# Designing a nanobody against a Catellatospora ferredoxin

The target was a ferredoxin from an unclassified Catellatospora. Ferredoxins are small iron–sulfur proteins that transfer electrons.

Target sequence: MSQWRIGVDHDACAGSGTCTSIASQRFRLNAQSLSTPIEELIEPDDDVLEAAENCPAAAITVRNAETGAMIS

The site on the target included an acidic helical stretch bearing Glu50, Glu53 and Asn54, the following loop from Cys55 to Ala58, and Asp9 in another loop. It continued across Arg63, on a strand, to a hydrophobic patch formed by Ala69, Met70 and Ile71.

The binder was a nanobody of 118 residues, with three binding loops called CDR1, CDR2 and CDR3.

Starting sequence: QVQLVQSGGGLVQAGGSLRLSCAASVRDFSNINLGWYRQAPGKQRELVADILRSGNPYYADSGKGRFTISRDNAKNTVYLQMNRLKPEDTAVYYCHALRRLRGAIDAWGQGTQVTVSS

Modelled complex:
């Protein structure tokens, strides 16, 4: 089964809270109020795709964990 | 449907440079994620680089430090600058346009041969 690897570019992240609102089981804000994945490796989850698509800074990445290919 | 038209490949000696281009026929190019993949004979297609709608680039290890992805939203075009080419870079290169939600796009260019002679 292919897992997904979630990343957040903290240089781009504005701390808007959008991803924690959309995918609260997958993202949290760290001590610097930056979005951070709760777990980097996950089973496929459509809420993560929605969070990545709606991120105002486009800071969220979702990749196939084995190949690195972009999922979102 | 989105169409991606590639150009810029060819034959080059090791150590040389090429720039690949991919022009997209879409209205909303600035909101699309773009990437370059390659496929060598007998191998699976692999990621080379991608660039988010924000302009943030990502590089696979194979070309990191040698390749630069960029986008020109005014021209609906994504580029891959490949420097210090090695024979191992020989492959067909494909551009890719992706948006998963809200009018999904998952389109590929026709492919461009890059051949690096030793």
């Amino acid at each position: 089964m292919s897992q997904w690897r979630i990343g957040v570019d903290h240089d781009a992240c504005a701390g808007s809270g959008t991803c924690t609102s959309i995918a609260s089981q997958r993202f949290r804000l760290n001590a610097q109020s930056l979005s951070t994945p709760i777990e980097e490796l996950i089973e496929p989850d459509d809420d993560v795709l929605e969070a990545a698509e709606n991120c105002p800074a486009a800071a969220i990445t979702v990749r196939n964990a084995e190949t690195g290919a972009m999922i979102s | 449907q989105v169409q991606l038209v590639q150009s810029g490949g060819g034959l080059v000696q090791a150590g040389g440079s090429l720039r690949l281009s991919c022009a997209a026929s879409v209205r909303d190019f600035s909101n699309i994620n773009l990437g370059w993949y390659r496929q060598a004979p007998g191998k699976q297609r692999e990621l080379v680089a991608d660039i988010l709608r924000s302009g943030n680039p990502y590089y696979a290890d194979s070309g990191k430090g040698r390749f630069t992805i960029s986008r020109d939203n005014a021209k609906n075009t994504v580029y891959l600058q490949m420097n210090r080419l090695k024979p191992e870079d020989t492959a067909v290169y494909y551009c890719h346009a992706l948006r998963r939600l809200r009018g999904a796009i998952d389109a590929w260019g026709q492919g461009t041969q890059v051949t690096v002679s030793s």

All structures and binding effects described here were predicted, and none were measured. A script chose each substitution and applied it to the best binder so far, called the working design. Residues are numbered sequentially along each chain, rather than by an antibody scheme.

## 1. p.Asp50Tyr

In terms of predicted binding, p.Asp50Tyr was a large step backward from the starting design. Binder Asp50, in CDR2, had formed a salt bridge with target Arg63 and rested against target Met70. The tyrosine variant could not be placed reliably on the target, so its contacts were unknown. A neutral ring cannot replace a charge pair, and its bulk may also have crowded the site. Asp50 stayed.

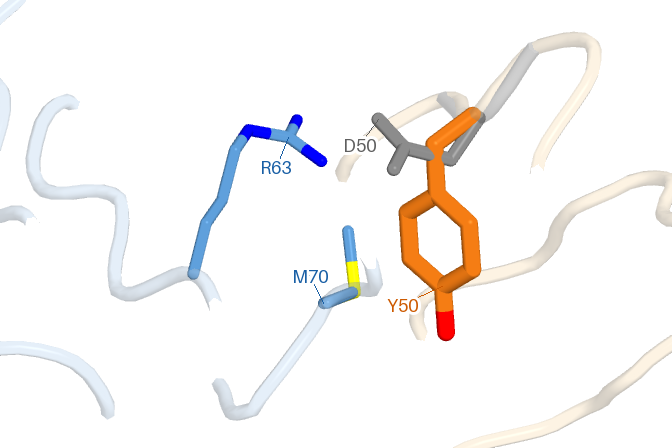
Close-up of p.Asp50Tyr laid onto the earlier design's pose, with the old side chain gray, the new one orange, and target Arg63 and Met70 blue. Here and below, any dashes link polar atoms that lie close in one sampled model; some don't hold up in repeat predictions, and the text doesn't count them.

## 2. p.Arg100Tyr

The binder received p.Arg100Tyr, and predicted binding was essentially unchanged. In CDR3, Arg100 had hydrogen-bonded to the backbone of target Ile71. Tyrosine instead lay against target Leu49 and Glu53, while the backbones of binder residues 100 and 101 gained hydrogen bonds to that glutamate. The new contacts apparently only offset the loss, and arginine was retained.

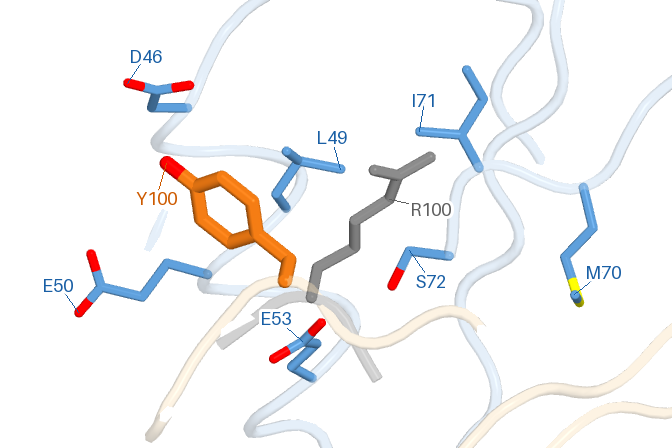
The p.Arg100Tyr substitution beside target Leu49, Glu53 and Ile71.

## 3. p.Leu52Ala

For p.Leu52Ala, the computed result was a gain in binding over the working design. Leu52 in CDR2 had touched target Met70, whereas alanine made no lasting contact with the target. The contacts did not explain the gain, although a smaller side chain may have given the loop room to settle. Ala52 was carried forward.

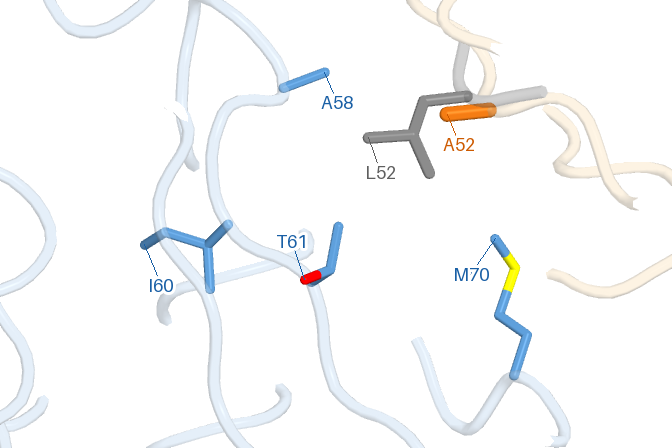
The p.Leu52Ala substitution with target Ala58, Ile60, Thr61 and Met70.

## 4. p.Asn56Arg

The p.Asn56Arg variant was predicted to be a better binder than the working design. Asn56 in CDR2 had made a hydrogen bond to target Asp9. Arginine lay against that aspartate, formed a salt bridge with it and also hydrogen-bonded to the backbone of target Ala58. Its positive charge and longer reach probably suited this acidic spot better than a short, neutral amide. Arg56 joined Ala52 in the working design.

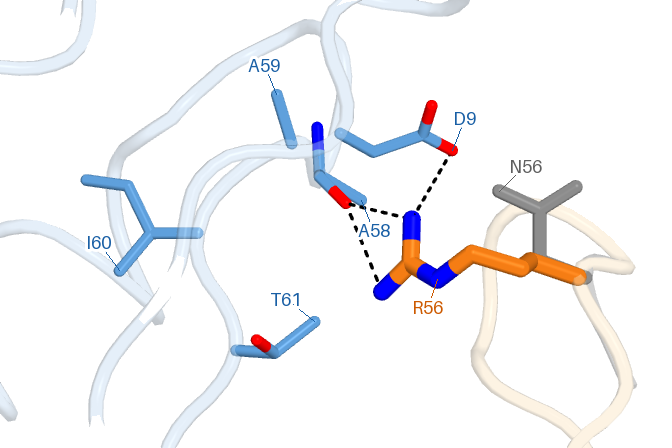
The p.Asn56Arg substitution near target Asp9 and Ala58.

## 5. p.Arg53Glu

In modelled binding, p.Arg53Glu fell far behind the working design. Arg53 in CDR2 had hydrogen-bonded to the backbone of target Ala52, Glu53 and Cys55 and leaned on target Ala58. With glutamate, no dependable arrangement of the complex emerged. Backbone carbonyls near the end of a helix welcome hydrogen-bond donors and positive charge, so a negative acceptor was probably a poor match. The substitution was discarded.

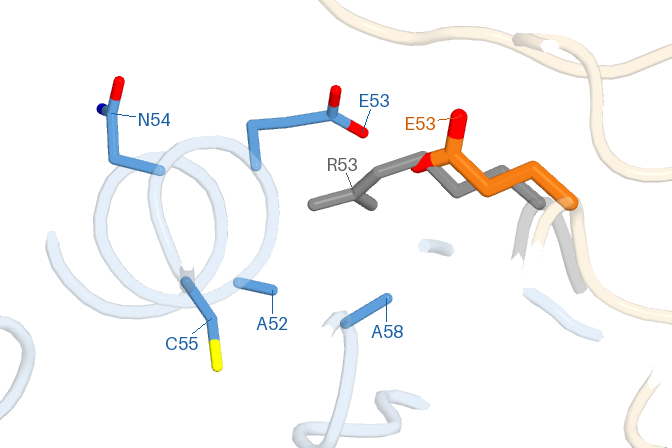
Binder p.Arg53Glu with target Ala52, Glu53, Cys55 and Ala58.

## 6. p.Ser54Asn

The binder was changed by p.Ser54Asn, and the predicted outcome was an improvement in binding. Ser54 in CDR2 had only grazed target Ala57 and Ala58. Asparagine hydrogen-bonded to the backbone of both and sat against Ala58. Its longer side chain probably spanned a gap that the serine hydroxyl could not. Asn54 was kept alongside Ala52 and Arg56 in the working design.

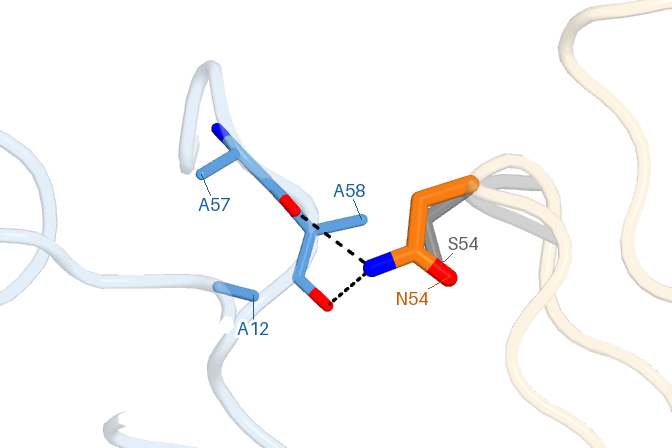
The p.Ser54Asn substitution beside target Ala12, Ala57 and Ala58.

## 7. p.Arg102Tyr

When binding was computed for p.Arg102Tyr, the result was rough parity with the working design. Arg102 in CDR3 had hydrogen-bonded to target Asn54 and to the backbone of target Glu53. Tyrosine kept a bond to the asparagine and pressed against it, but lost the backbone bond. Added packing may have balanced that loss. Arg102 remained.

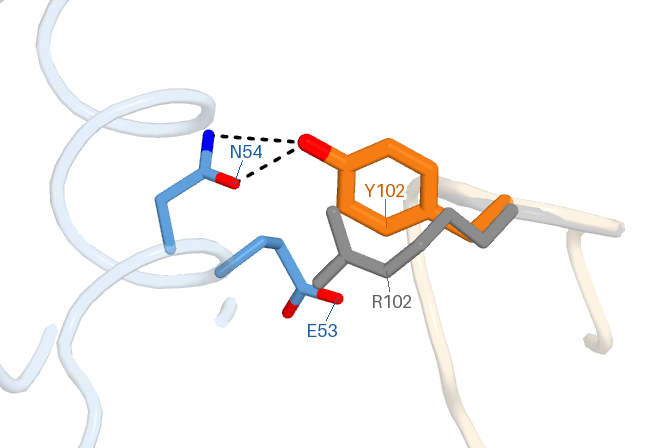
The p.Arg102Tyr substitution with target Glu53 and Asn54.

## 8. p.Arg100Trp

The p.Arg100Trp variant was predicted to be about as good a binder as the working design. By this stage, binder Arg100 lay against target Glu53, bonded to it through its own backbone, and still bonded to the backbone of target Ile71. Tryptophan preserved all of this and added contact with target Leu49. As with tyrosine, reaching that leucine with an aromatic ring brought no clear benefit, and the working design stood.

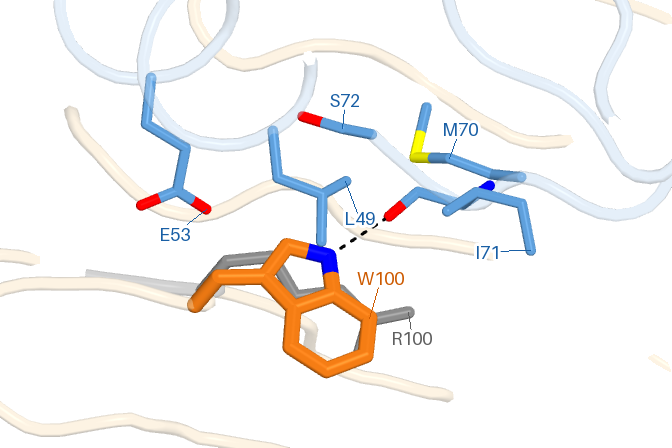
The p.Arg100Trp substitution near target Leu49, Glu53 and Ile71.

## 9. p.Asn33Met

For predicted binding, p.Asn33Met was a major step backward. Asn33 in CDR1 had rested on target Met70, and methionine touched target Ser72 as well. Elsewhere, however, binder Arg53 lost its hydrogen bond to the backbone of target Glu53, and binder Leu98 lost contact with target Met70. The longer side chain may have displaced its neighbours, so that a local gain cost more across the interface. Asn33 was retained.

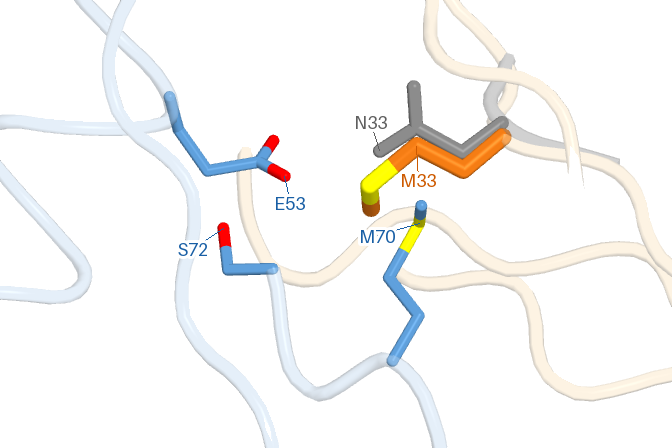
The p.Asn33Met substitution with target Glu53, Met70 and Ser72.

## 10. p.Arg53Tyr

The substitution p.Arg53Tyr was made, and computed binding declined steeply. Like arginine, tyrosine bonded to the backbone of target Ala52 and Cys55 and touched target Ala58, but the bond to target Glu53 disappeared. Binder Asn54 also lost its bond to the backbone of target Ala58, while Tyr37 in the binder's framework gained one to the backbone of target Met70. A neutral hydroxyl on a rigid ring apparently could not replace arginine's charged fan of donors. Arg53 stayed.

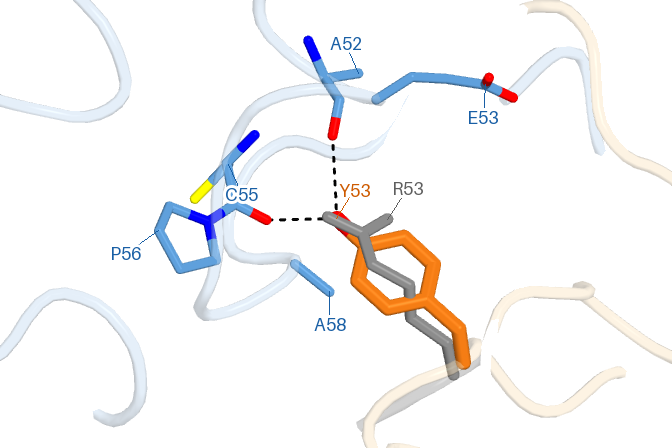
The p.Arg53Tyr substitution among target Ala52, Glu53, Cys55 and Ala58.

## 11. p.Tyr58Phe

Modelled binding for p.Tyr58Phe came out roughly level with the working design. At this CDR2 position, both tyrosine and phenylalanine lay against target Arg63. Since they differ only by a hydroxyl, that group seemed to contribute little, with the ring supplying the contact. The working design kept tyrosine.

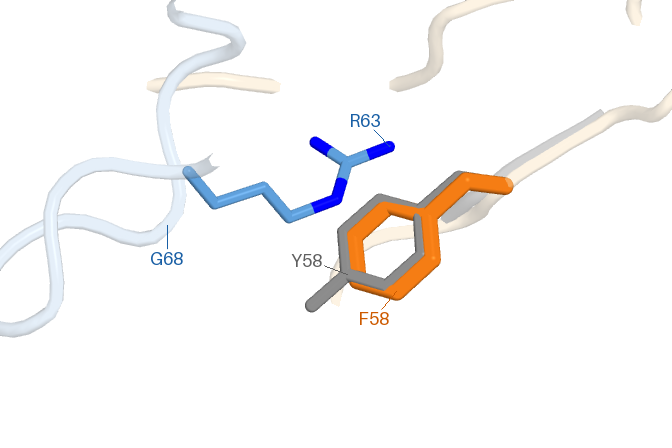
The p.Tyr58Phe substitution beside target Arg63 and Gly68.

## 12. p.Arg53Gly

The p.Arg53Gly variant was predicted to be a far worse binder than the working design. Glycine held none of arginine's contacts with target Ala52, Glu53, Cys55 and Ala58. Hydrogen bonds also vanished from binder Asn54 to target Ala58, from binder Arg100 to target Glu53, and from binder Arg102 to target Asn54. Because glycine adds neither bulk nor charge, this suggested that arginine itself anchored CDR2 and helped seat CDR3. The substitution was dropped.

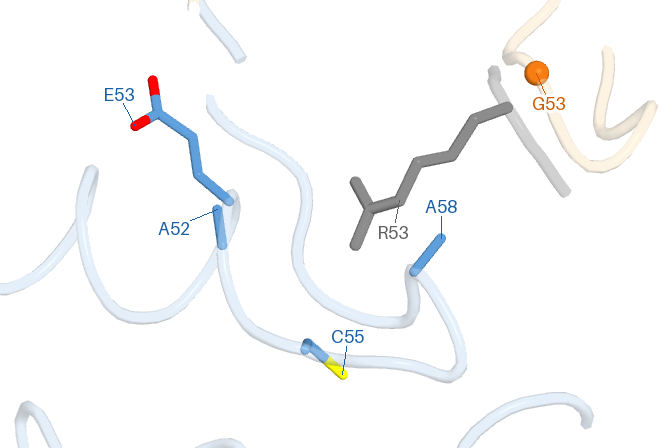
The p.Arg53Gly substitution with target Ala52, Glu53, Cys55 and Ala58.

## 13. p.Arg99Tyr

In terms of computed binding, p.Arg99Tyr was a step backward from the working design. Arg99 in CDR3 had only brushed target Glu53, and tyrosine found no consistent partner on the target. Further along the loop, Leu101 lost contact with target Glu50 and Arg102 lost its hydrogen bond to target Asn54. The effect therefore seemed indirect, perhaps through the position of the loop. Arg99 was retained.

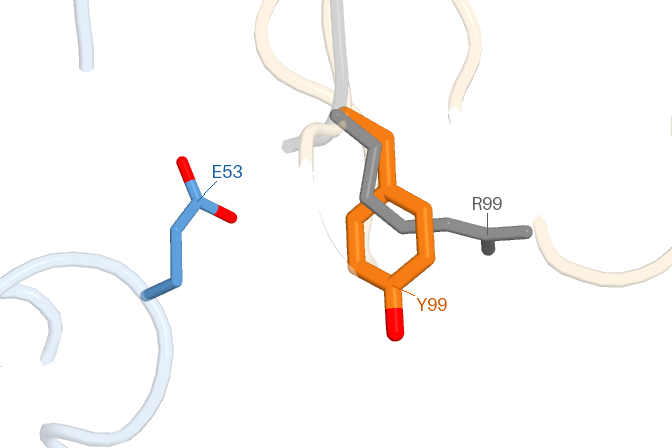
The p.Arg99Tyr substitution near target Glu53.

## 14. p.Arg99Glu

The binder received p.Arg99Glu, and the predicted outcome was a decline in binding. Arginine's faint contact with target Glu53 gave way to no stable contact. Again, binder Leu101 parted from target Glu50 and binder Arg102 lost its bond to target Asn54. Repulsion from the acidic helix was unlikely to be the whole explanation, since neutral tyrosine had caused the same losses. The working design was unchanged.

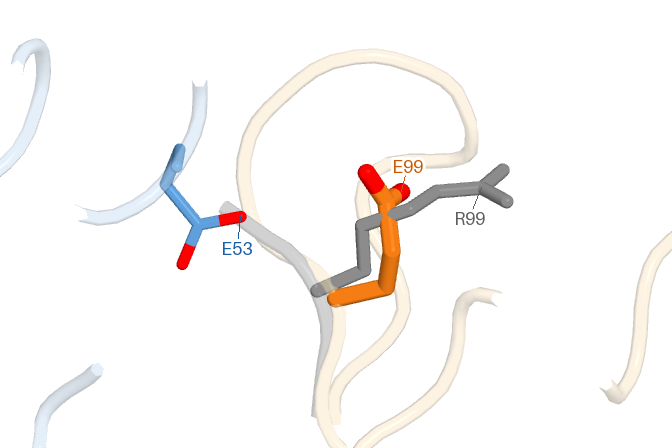
The p.Arg99Glu substitution with target Glu53.

## 15. p.Asp50Trp

For p.Asp50Trp, the predicted result was a large loss of binding relative to the working design. The substitution removed the aspartate that had paired with target Arg63 and touched target Met70, and the modelled complex was too uncertain to assign new contacts. Tryptophan and tyrosine both removed charge and added bulk, so these possible causes could not be separated. Asp50 remained.

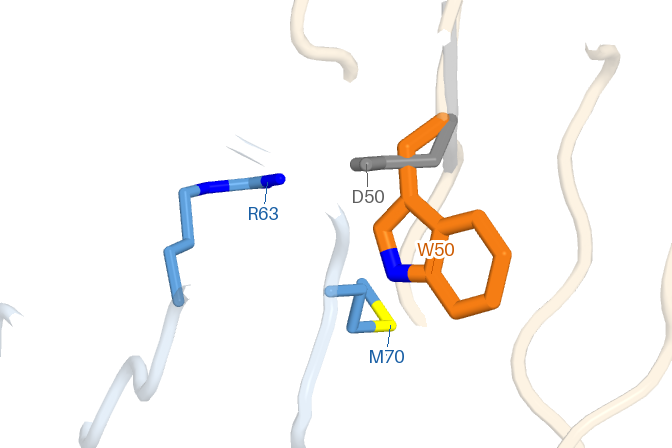
The p.Asp50Trp variant laid onto the earlier design's pose, with target Arg63 and Met70.

## 16. p.Arg99His

The p.Arg99His variant was modelled as a worse binder than the working design. Where arginine had skimmed target Glu53, histidine made no persistent contact. The links from binder Leu101 to target Glu50 and from binder Arg102 to target Asn54 disappeared again, as did the backbone hydrogen bond from binder Arg100 to target Glu53. Histidine is mostly uncharged at neutral pH, so all three replacements lacked the long, positive side chain that may have held CDR3 near the acidic helix. Arg99 stayed.

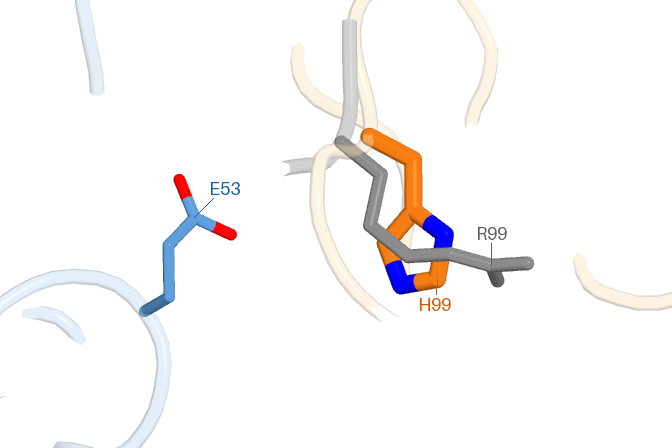
The p.Arg99His substitution beside target Glu53.

## The resulting nanobody

The best binder overall was design 6, carrying p.Leu52Ala + p.Ser54Asn + p.Asn56Arg, all in CDR2. It was predicted to bind far better than the starting design, with moderate confidence in its modelled interface.

Final sequence: QVQLVQSGGGLVQAGGSLRLSCAASVRDFSNINLGWYRQAPGKQRELVADIARNGRPYYADSGKGRFTISRDNAKNTVYLQMNRLKPEDTAVYYCHALRRLRGAIDAWGQGTQVTVSS

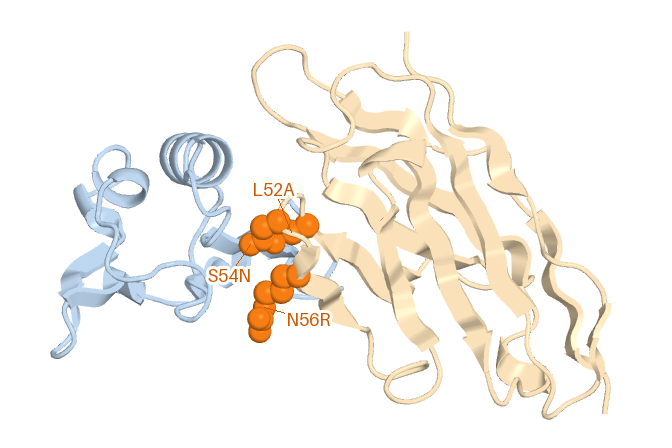
The whole final complex, with the target pale blue, the binder pale orange and the side chains that differ from the start as orange spheres.

## What this target wanted from a binder

The predictions favored a CDR2 that matched the target's charges and exposed backbone. This meant a small acid at binder position 50 facing target Arg63, arginine at 56 facing target Asp9, and arginine at 53 donating hydrogen bonds to the backbone of target Ala52, Glu53 and Cys55. They also favored an amide at binder position 54, long enough to reach target Ala57 and Ala58, and alanine over leucine at 52.

Binder Asn33, Tyr37 and Leu98 covered the target's hydrophobic patch, and Leu101 lay along its acidic helix, although of these only Asn33 was varied. Arginine was preferred at binder position 99 despite its scant direct contact. The aromatic replacements tried at binder positions 58, 100 and 102 were tolerated without clear gain.

The predictions argued most strongly against bulky aromatics at binder position 50, methionine at 33 and every replacement tried for Arg53. They also disfavored giving up Arg99, whose replacements consistently cost neighbouring residues some of their contacts with the target.